# Tuning a minibinder against Cgi121

The target is the regulatory protein Cgi121 from Methanocaldococcus jannaschii.

Target sequence: MIIRGIRGARINNEIFNLGLKFQILNADVVATKKHVLHAINQAKTKKPIAKSFWMEILVRASGQRQIHEAIKIIGAKDGNVCLICEDEETFRKIYELIGGEIDDSVLEINEDKERLIREIFKIRGFGNVVERVLEKIALIELKKE

Starting minibinder, 72 residues: EPDEDGFYLFLQRLYNAVQENDDEKLRKALEDIVKSPYIDEFAKFLKKYSEEDPDVQKIKETFEKVVAERNQ

Predicted structure:
Amino acid sequence: MIIRGIRGARINNEIFNLGLKFQILNADVVATKKHVLHAINQAKTKKPIAKSFWMEILVRASGQRQIHEAIKIIGAKDGNVCLICEDEETFRKIYELIGGEIDDSVLEINEDKERLIREIFKIRGFGNVVERVLEKIALIELKKE
Amino acid sequence: EPDEDGFYLFLQRLYNAVQENDDEKLRKALEDIVKSPYIDEFAKFLKKYSEEDPDVQKIKETFEKVVAERNQ
């Protein structure tokens, strides 16, 4: 499984019609690779909310039980993305279509990104934002549909 | 269930257009959903969420204009 940050990607809707095993997230809402790895682990181990494993990663990463809210919160758009692929061949095919520059630093926290993540995940108070996001993801099971 | 991937891809396209404040992109996406097999599920989505979510309300208002223009 390949997880990479990409700076300056352009979302080409054709990527969703190729039958490839991947997910692509808005990196501006990603609280490091740890956030993504935790979402993948949840998608592997918890009762699925979505039908597809790859959509389940998006749902778990969003901290939402409603798929349409998850898409609104962390669905990829033009700019900084986190590309999650089954294998290198899938990664190469998707990257060819979206472009940009591979840059894992887009997954890291900075001041602007922390502010956005705290707003979106409704994180109050002080403390490590990454750990607070992981808590929100772990608590999805307690939310109503 | 047929709505899982195809419908959500339309939703992603619609939300991106709203967030970019790109009315032409929004209208094109709505024209495509009218022709799609997801039109009935989309109508249910609008009915359920338009009063709660300003972005969905914007989508609904633009959708109503697109439908009205097609019936002319």

The site combines hydrophobic target residues (F16, I67, I71) with lysines and exposed backbone. From binder helix 1, Y8 rests on target I67 and I71, L9 on F16, and Y15 on K72, while Q12 and N16 hydrogen-bond to the backbone of target A76. Farther along the binder, F45 and Y49 meet target H68, and D53 and D55 form salt bridges with target K72.

All structures and binding effects here are computed from modelled interfaces, not measured. Each round alters the baseline, the best design so far.

## Round 1: R13L

R13L is predicted to bind about as well as the baseline. Binder R13 only grazes target N13, whereas leucine lies against N13 and F16. Elsewhere, binder D55 loses its packing on target K72, which may offset the gain. The baseline stays.

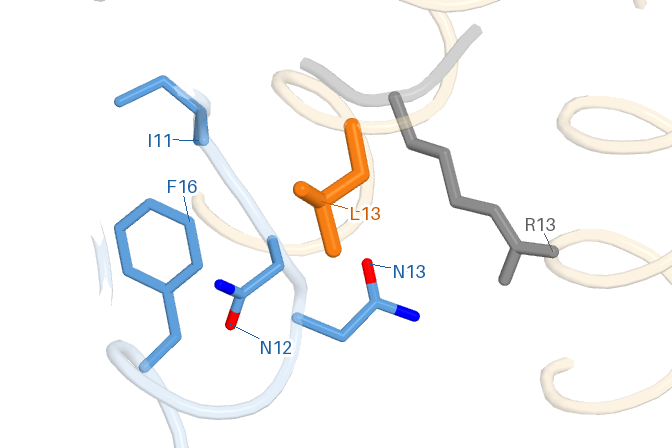
R13L near target N13 and F16, with the old side chain gray, the new one orange and target residues blue. In every panel, a dashed line is a polar contact in that particular model; the discussion ignores those that don't recur across predictions.

## Round 2: G6T, F10M, Q19R

Together, G6T, F10M and Q19R are predicted to be detrimental to binding. Beforehand, binder G6 and F10 have no stable target contact, and Q19 just brushes target K72 and K77. The variant cannot be placed reliably, so contacts offer no explanation, and it is dropped.

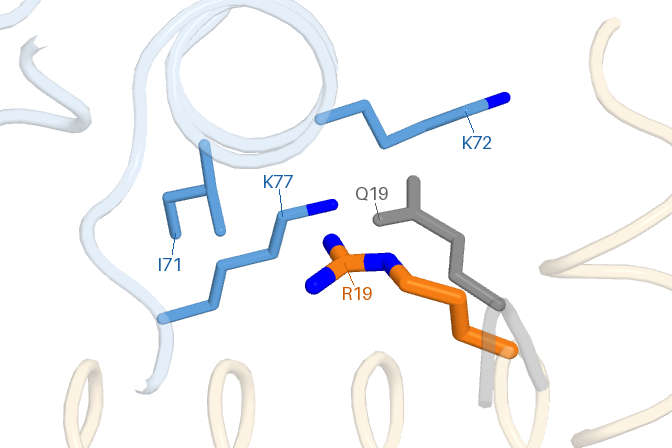
Q19R near target I71, K72 and K77.

## Round 3: Y15F

Scoring places Y15F about level with the baseline. The change removes the hydroxyl from a binder ring lying against target K72. That hydroxyl seems dispensable here, though the new pose is uncertain. Tyrosine stays.

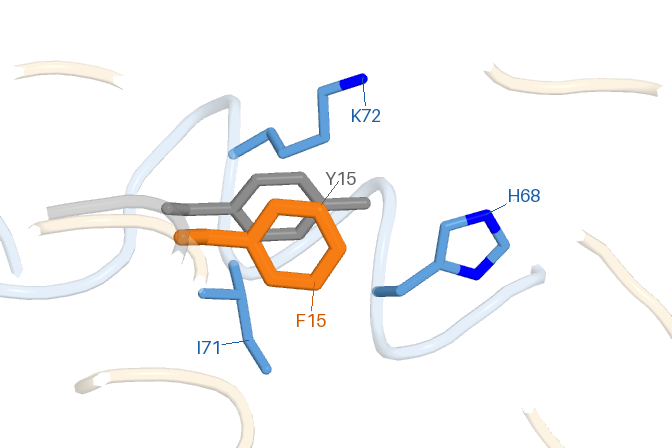
Y15F near target H68, I71 and K72.

## Round 4: Q12A

The Q12A variant is expected to be about as able to bind as the baseline. Alanine cannot reproduce the glutamine's side-chain hydrogen bonding at target A76, and without a dependable pose, any compensation is unknown. The change is not kept.

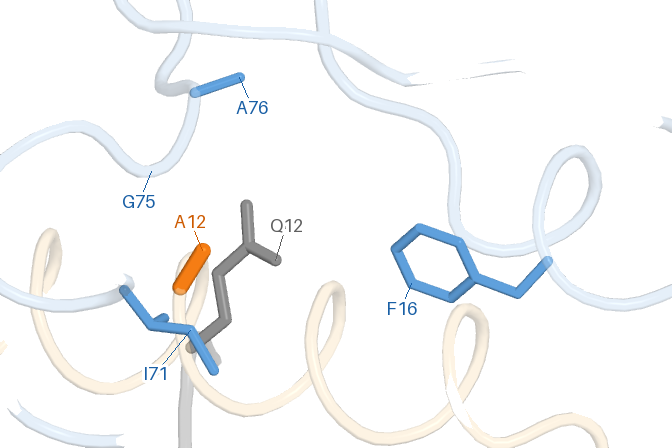
Q12A near target I71, G75 and A76.

## Round 5: Y49R

Against the baseline, Y49R gives weaker predicted binding. Binder Y49, in helix 3, leans on target H68, and a flexible cation may replace that ring contact poorly. The new pose is unresolved, and the baseline stands.

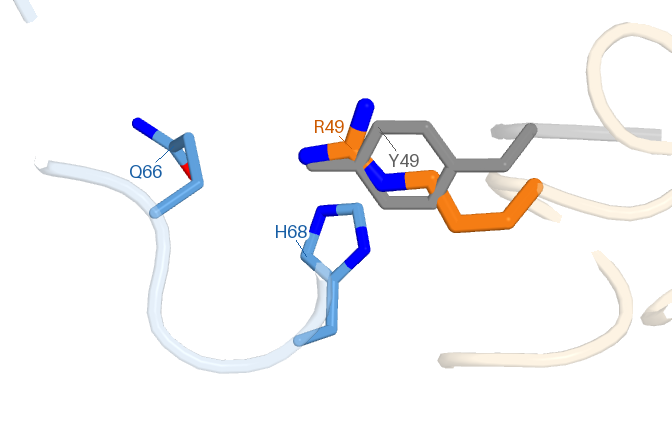
Y49R near target Q66 and H68.

## Round 6: Q12V, Y49S

Applied together, Q12V and Y49S are predicted to harm binding. Valine has no polar group to offer target A76, and serine has no ring for target H68. Either loss could matter, but no trustworthy pose emerges. Both are discarded.

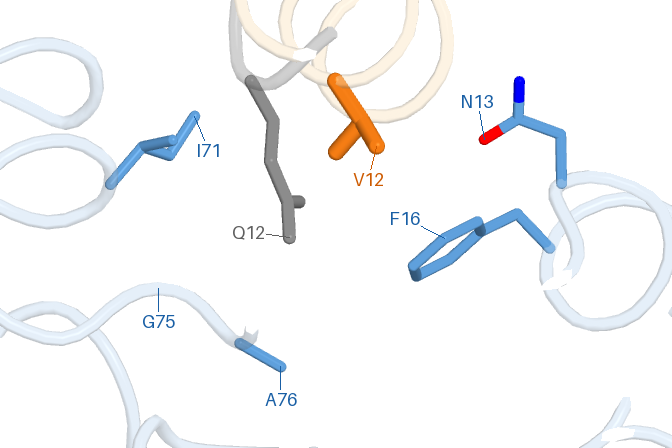
Q12V near target F16, I71 and A76.

## Round 7: G6T, R13L

Scoring puts G6T with R13L slightly above the baseline. Threonine reaches target F16, where glycine made no lasting contact, and leucine again covers target N13 and F16. Since R13L alone was neutral, T6 appears to contribute, by itself or with leucine. Both carry forward.

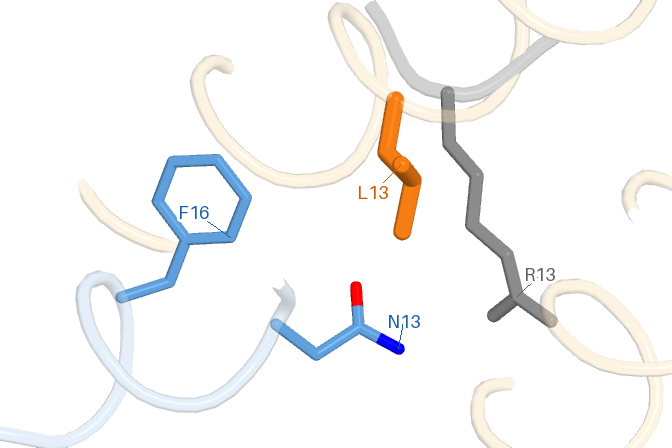
R13L near target N13 and F16.

## Round 8: D3N

D3N is expected to leave the binder less able to bind. Binder D3 sits in a loop without a consistent target partner, and the variant's pose is uncertain, so contacts do not explain the result. Aspartate stays.

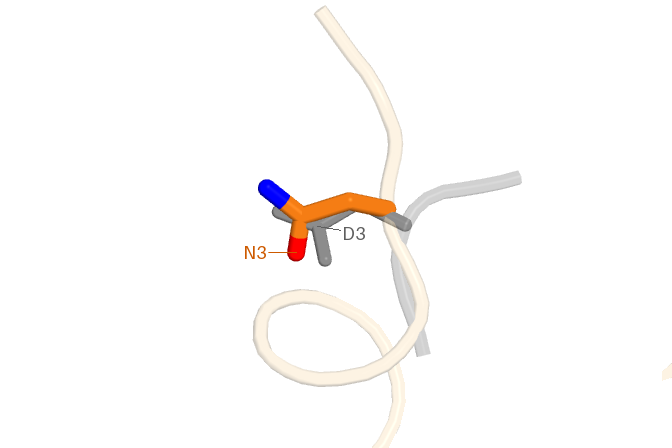
D3N, with the old binder laid onto the new pose and no target residue close enough to draw.

## Round 9: Q12A

Against the current baseline, Q12A gives weaker predicted binding. Binder Q12 now lies against target I71, G75 and A76 and hydrogen-bonds to the A76 backbone. Losing these may be costly in this setting, although the variant cannot be positioned confidently. It is set aside.

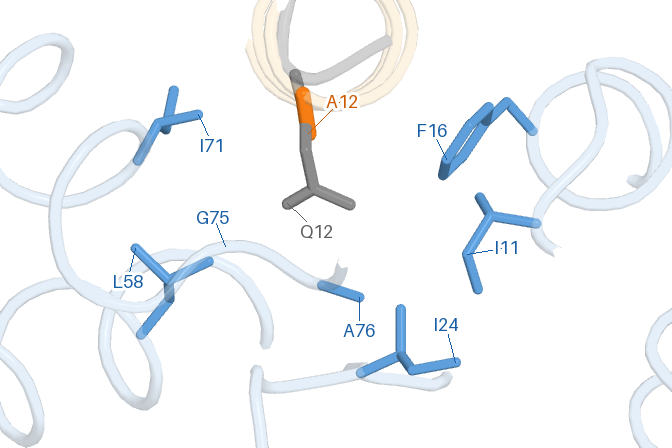
Q12A among target residues including L58, I71, G75 and A76.

## Round 10: F10Y, Y15F, Q19E

Together, F10Y, Y15F and Q19E are predicted to be slightly beneficial. Along binder helix 1, position 10 trades packing on target N13 for a hydrogen bond to N17. Ring 15 shifts from target I71 to H68 while keeping K72. Position 19 turns a hydrogen bond with target K77 into a salt bridge. No single change can be credited, and all three carry forward.

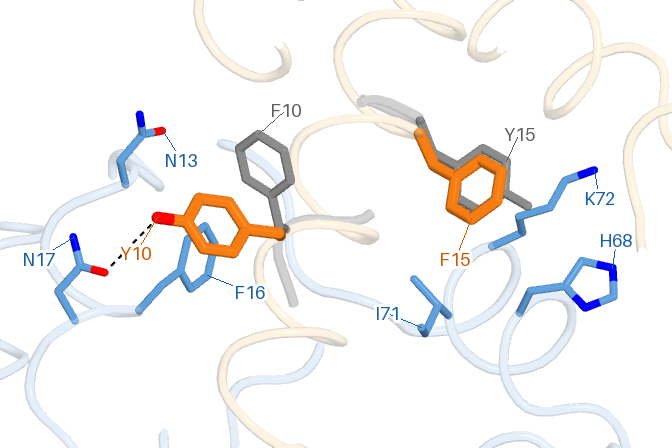
Y15F and F10Y near target N13, N17, H68, I71 and K72.

## Round 11: Y10M

Scoring places Y10M far above the baseline. The binder gives up its hydrogen bond to target N17, and methionine settles against target F16. A flexible, nonpolar side chain on that ring is plausibly worth more than a polar bond that must compete with water. M10 is kept.

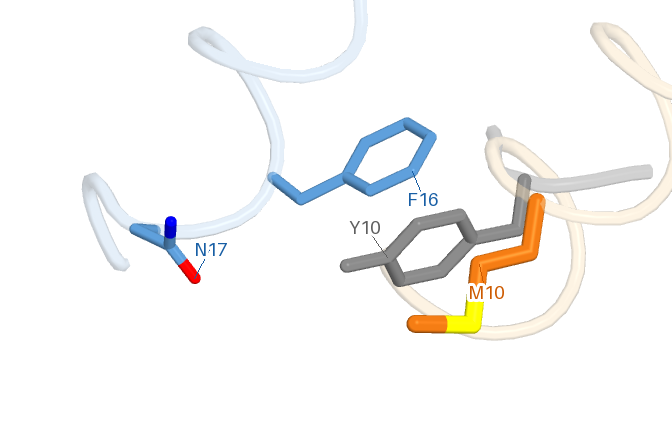
Y10M near target F16 and N17.

## Round 12: Q12A

On this baseline, Q12A is expected to leave the binder better able to bind. Alanine loses the hydrogen bond to target A76 and only skims I71 and A76. However, binder T6 gains a hydrogen bond to the target N17 backbone, L9 reaches target F22, and L13 moves from target N13 to N12.

The same change was neutral in round 4 and unfavorable in round 9. Perhaps a small side chain lets helix 1 resettle in a way that pays only with the newer residues around it. A12 joins the baseline.

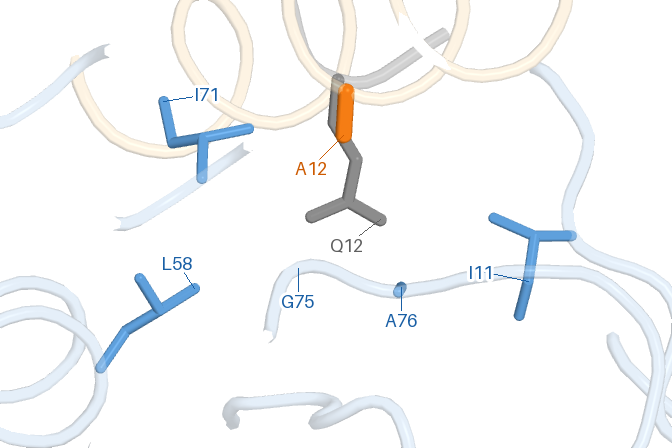
Q12A near target I11, L58, I71, G75 and A76.

## Round 13: K25T

Compared with the baseline, K25T gives far weaker predicted binding. Binder K25, in helix 2, forms a salt bridge with target D78, whereas threonine finds no regular partner. The lysine may also offset repulsion between D78 and nearby binder E20. Binder M10 slips off target F16 too. Lysine stays.

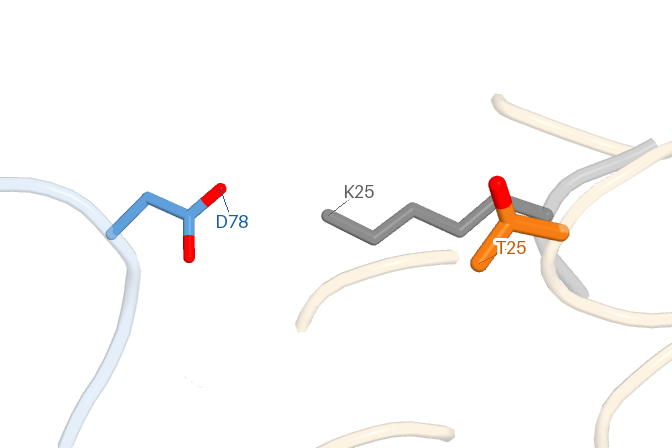
K25T near target D78.

## Round 14: E19R

Applied to this binder, E19R is predicted to be slightly detrimental. Reversing the charge removes the salt bridge with target K77. Arginine instead hydrogen-bonds to the backbone of target K72, which may soften the loss. Glutamate is retained.

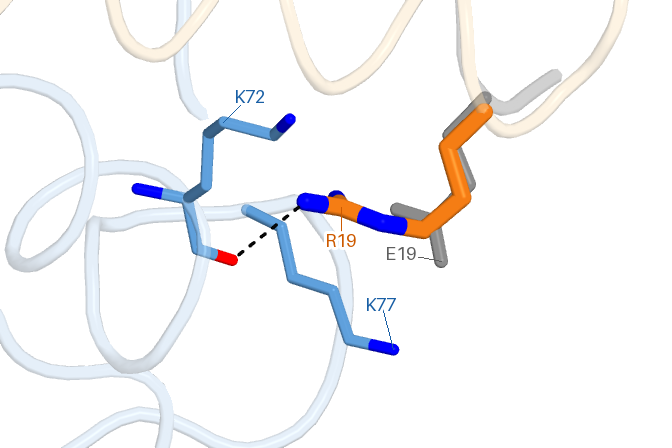
E19R near target K72 and K77.

## Round 15: T6A, D32E, P37E

Scoring puts T6A, D32E and P37E together far below the baseline. Binder A6 still touches target F16 but loses threonine's bond to the N17 backbone. In helix 2, D32 hydrogen-bonds to target N13 and rests on F16, while the longer glutamate hardly meets N13. Binder loop position 37 has no stable contact either way. The lost hydrogen bonds are plausible causes, but the effects cannot be separated. None is kept.

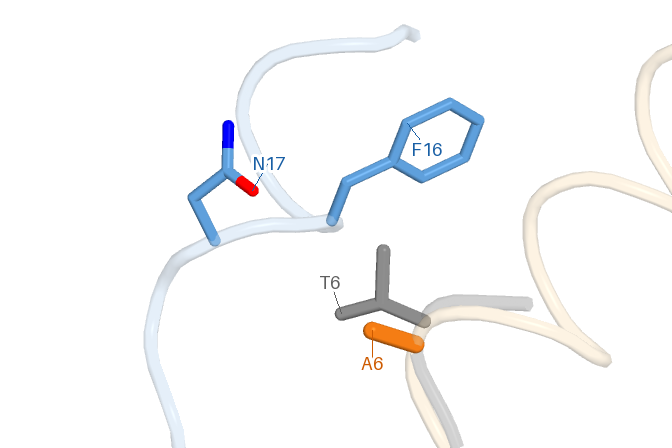
T6A near target F16 and N17.

## Round 16: L9Y, A12E

The variant with L9Y and A12E is expected to be much less able to bind. Binder L9 nestles among target I15, F16 and F22. Tyrosine instead meets target F16 and M55 and hydrogen-bonds to Q23 and the F22 backbone, while binder E12 bonds to the target A76 backbone.

Despite these new bonds, binder T6 and M10 both lose target F16, suggesting that the added bulk displaces helix 1. The baseline stands.

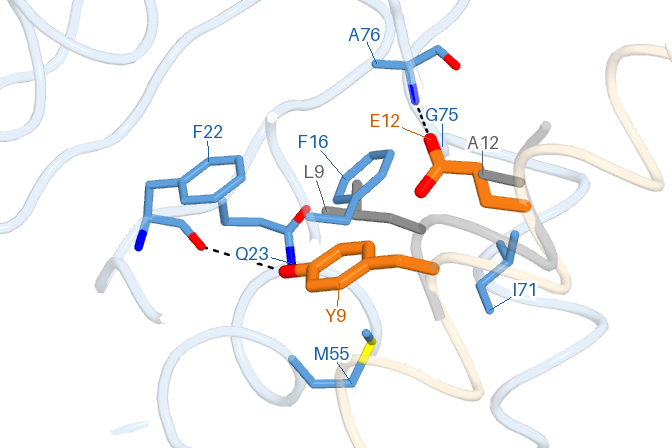
L9Y and A12E near target F16, F22, Q23, M55, I71 and A76.

## Round 17: F15Y

Against the baseline, F15Y gives far weaker predicted binding. The binder's ring keeps target I71 and K72 but loses H68, and binder L9 leaves target F22. Since the two rings were about equivalent in round 3, the hydroxyl's cost probably depends on the surrounding interface. Phenylalanine stays.

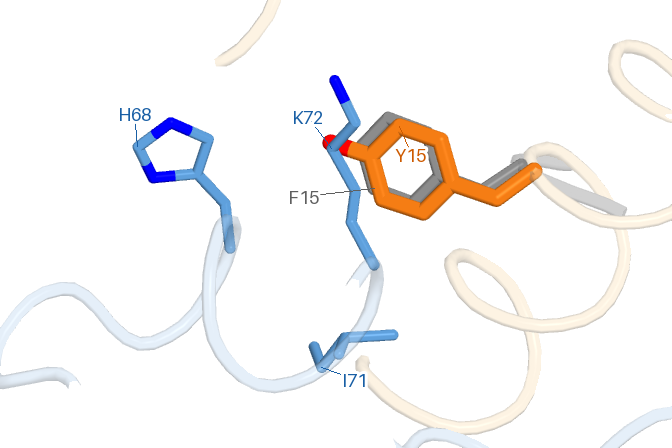
F15Y near target H68, I71 and K72.

## Round 18: E19R, K28E

Together, E19R and K28E are predicted to impair binding. Arginine again exchanges the salt bridge with target K77 for a bond to the K72 backbone. Binder position 28, in helix 2, holds no target contact before or after, so any added cost from it is unexplained. Neither change is kept.

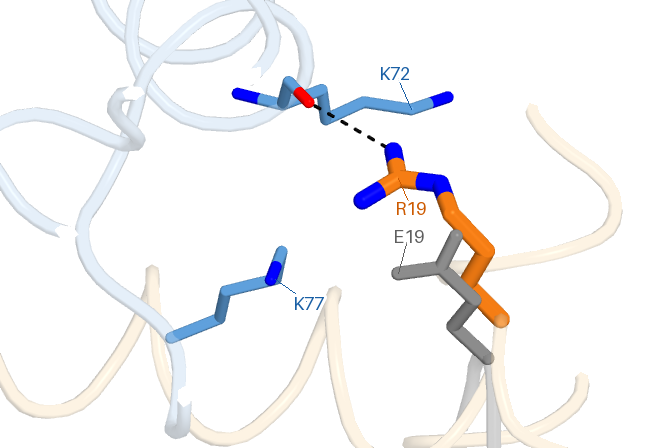
E19R beside target K72 and K77.

## What the predictions favor

The best design is the baseline from round 12, carrying G6T, F10M, Q12A, R13L, Y15F and Q19E. It is predicted to bind far better than the start, with moderate confidence in its modelled interface.

Final sequence: EPDEDTFYLMLALLFNAVEENDDEKLRKALEDIVKSPYIDEFAKFLKKYSEEDPDVQKIKETFEKVVAERNQ

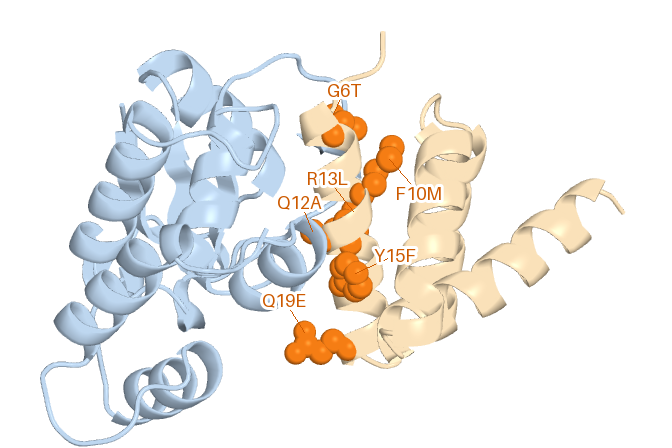
The final complex, with the target pale blue, the binder pale orange and side chains that differ from the start as orange spheres.

The predictions favor a largely nonpolar face on binder helix 1. T6, L9, M10 and L13 surround target F16, with T6 also bonding to the target backbone, while Y8, L11 and F15 cover target I71. In this setting, binder position 10 prefers methionine to tyrosine, 12 prefers alanine to glutamine, and 15 prefers a ring without a hydroxyl. The last two preferences depend on the rest of the design.

Around that face, the models favor complementary charges: binder E19 with target K77, binder K25 with target D78, and binder D53 and D55 with target K72. They also favor keeping the binder's Y49 ring on target H68, and its D3 for reasons the contacts do not reveal.

The changes to avoid, by these predictions, are removing the charge at binder position 25, reversing it at 19, enlarging 9 and 12 together, and combinations that give up the hydrogen bonds of T6 and D32.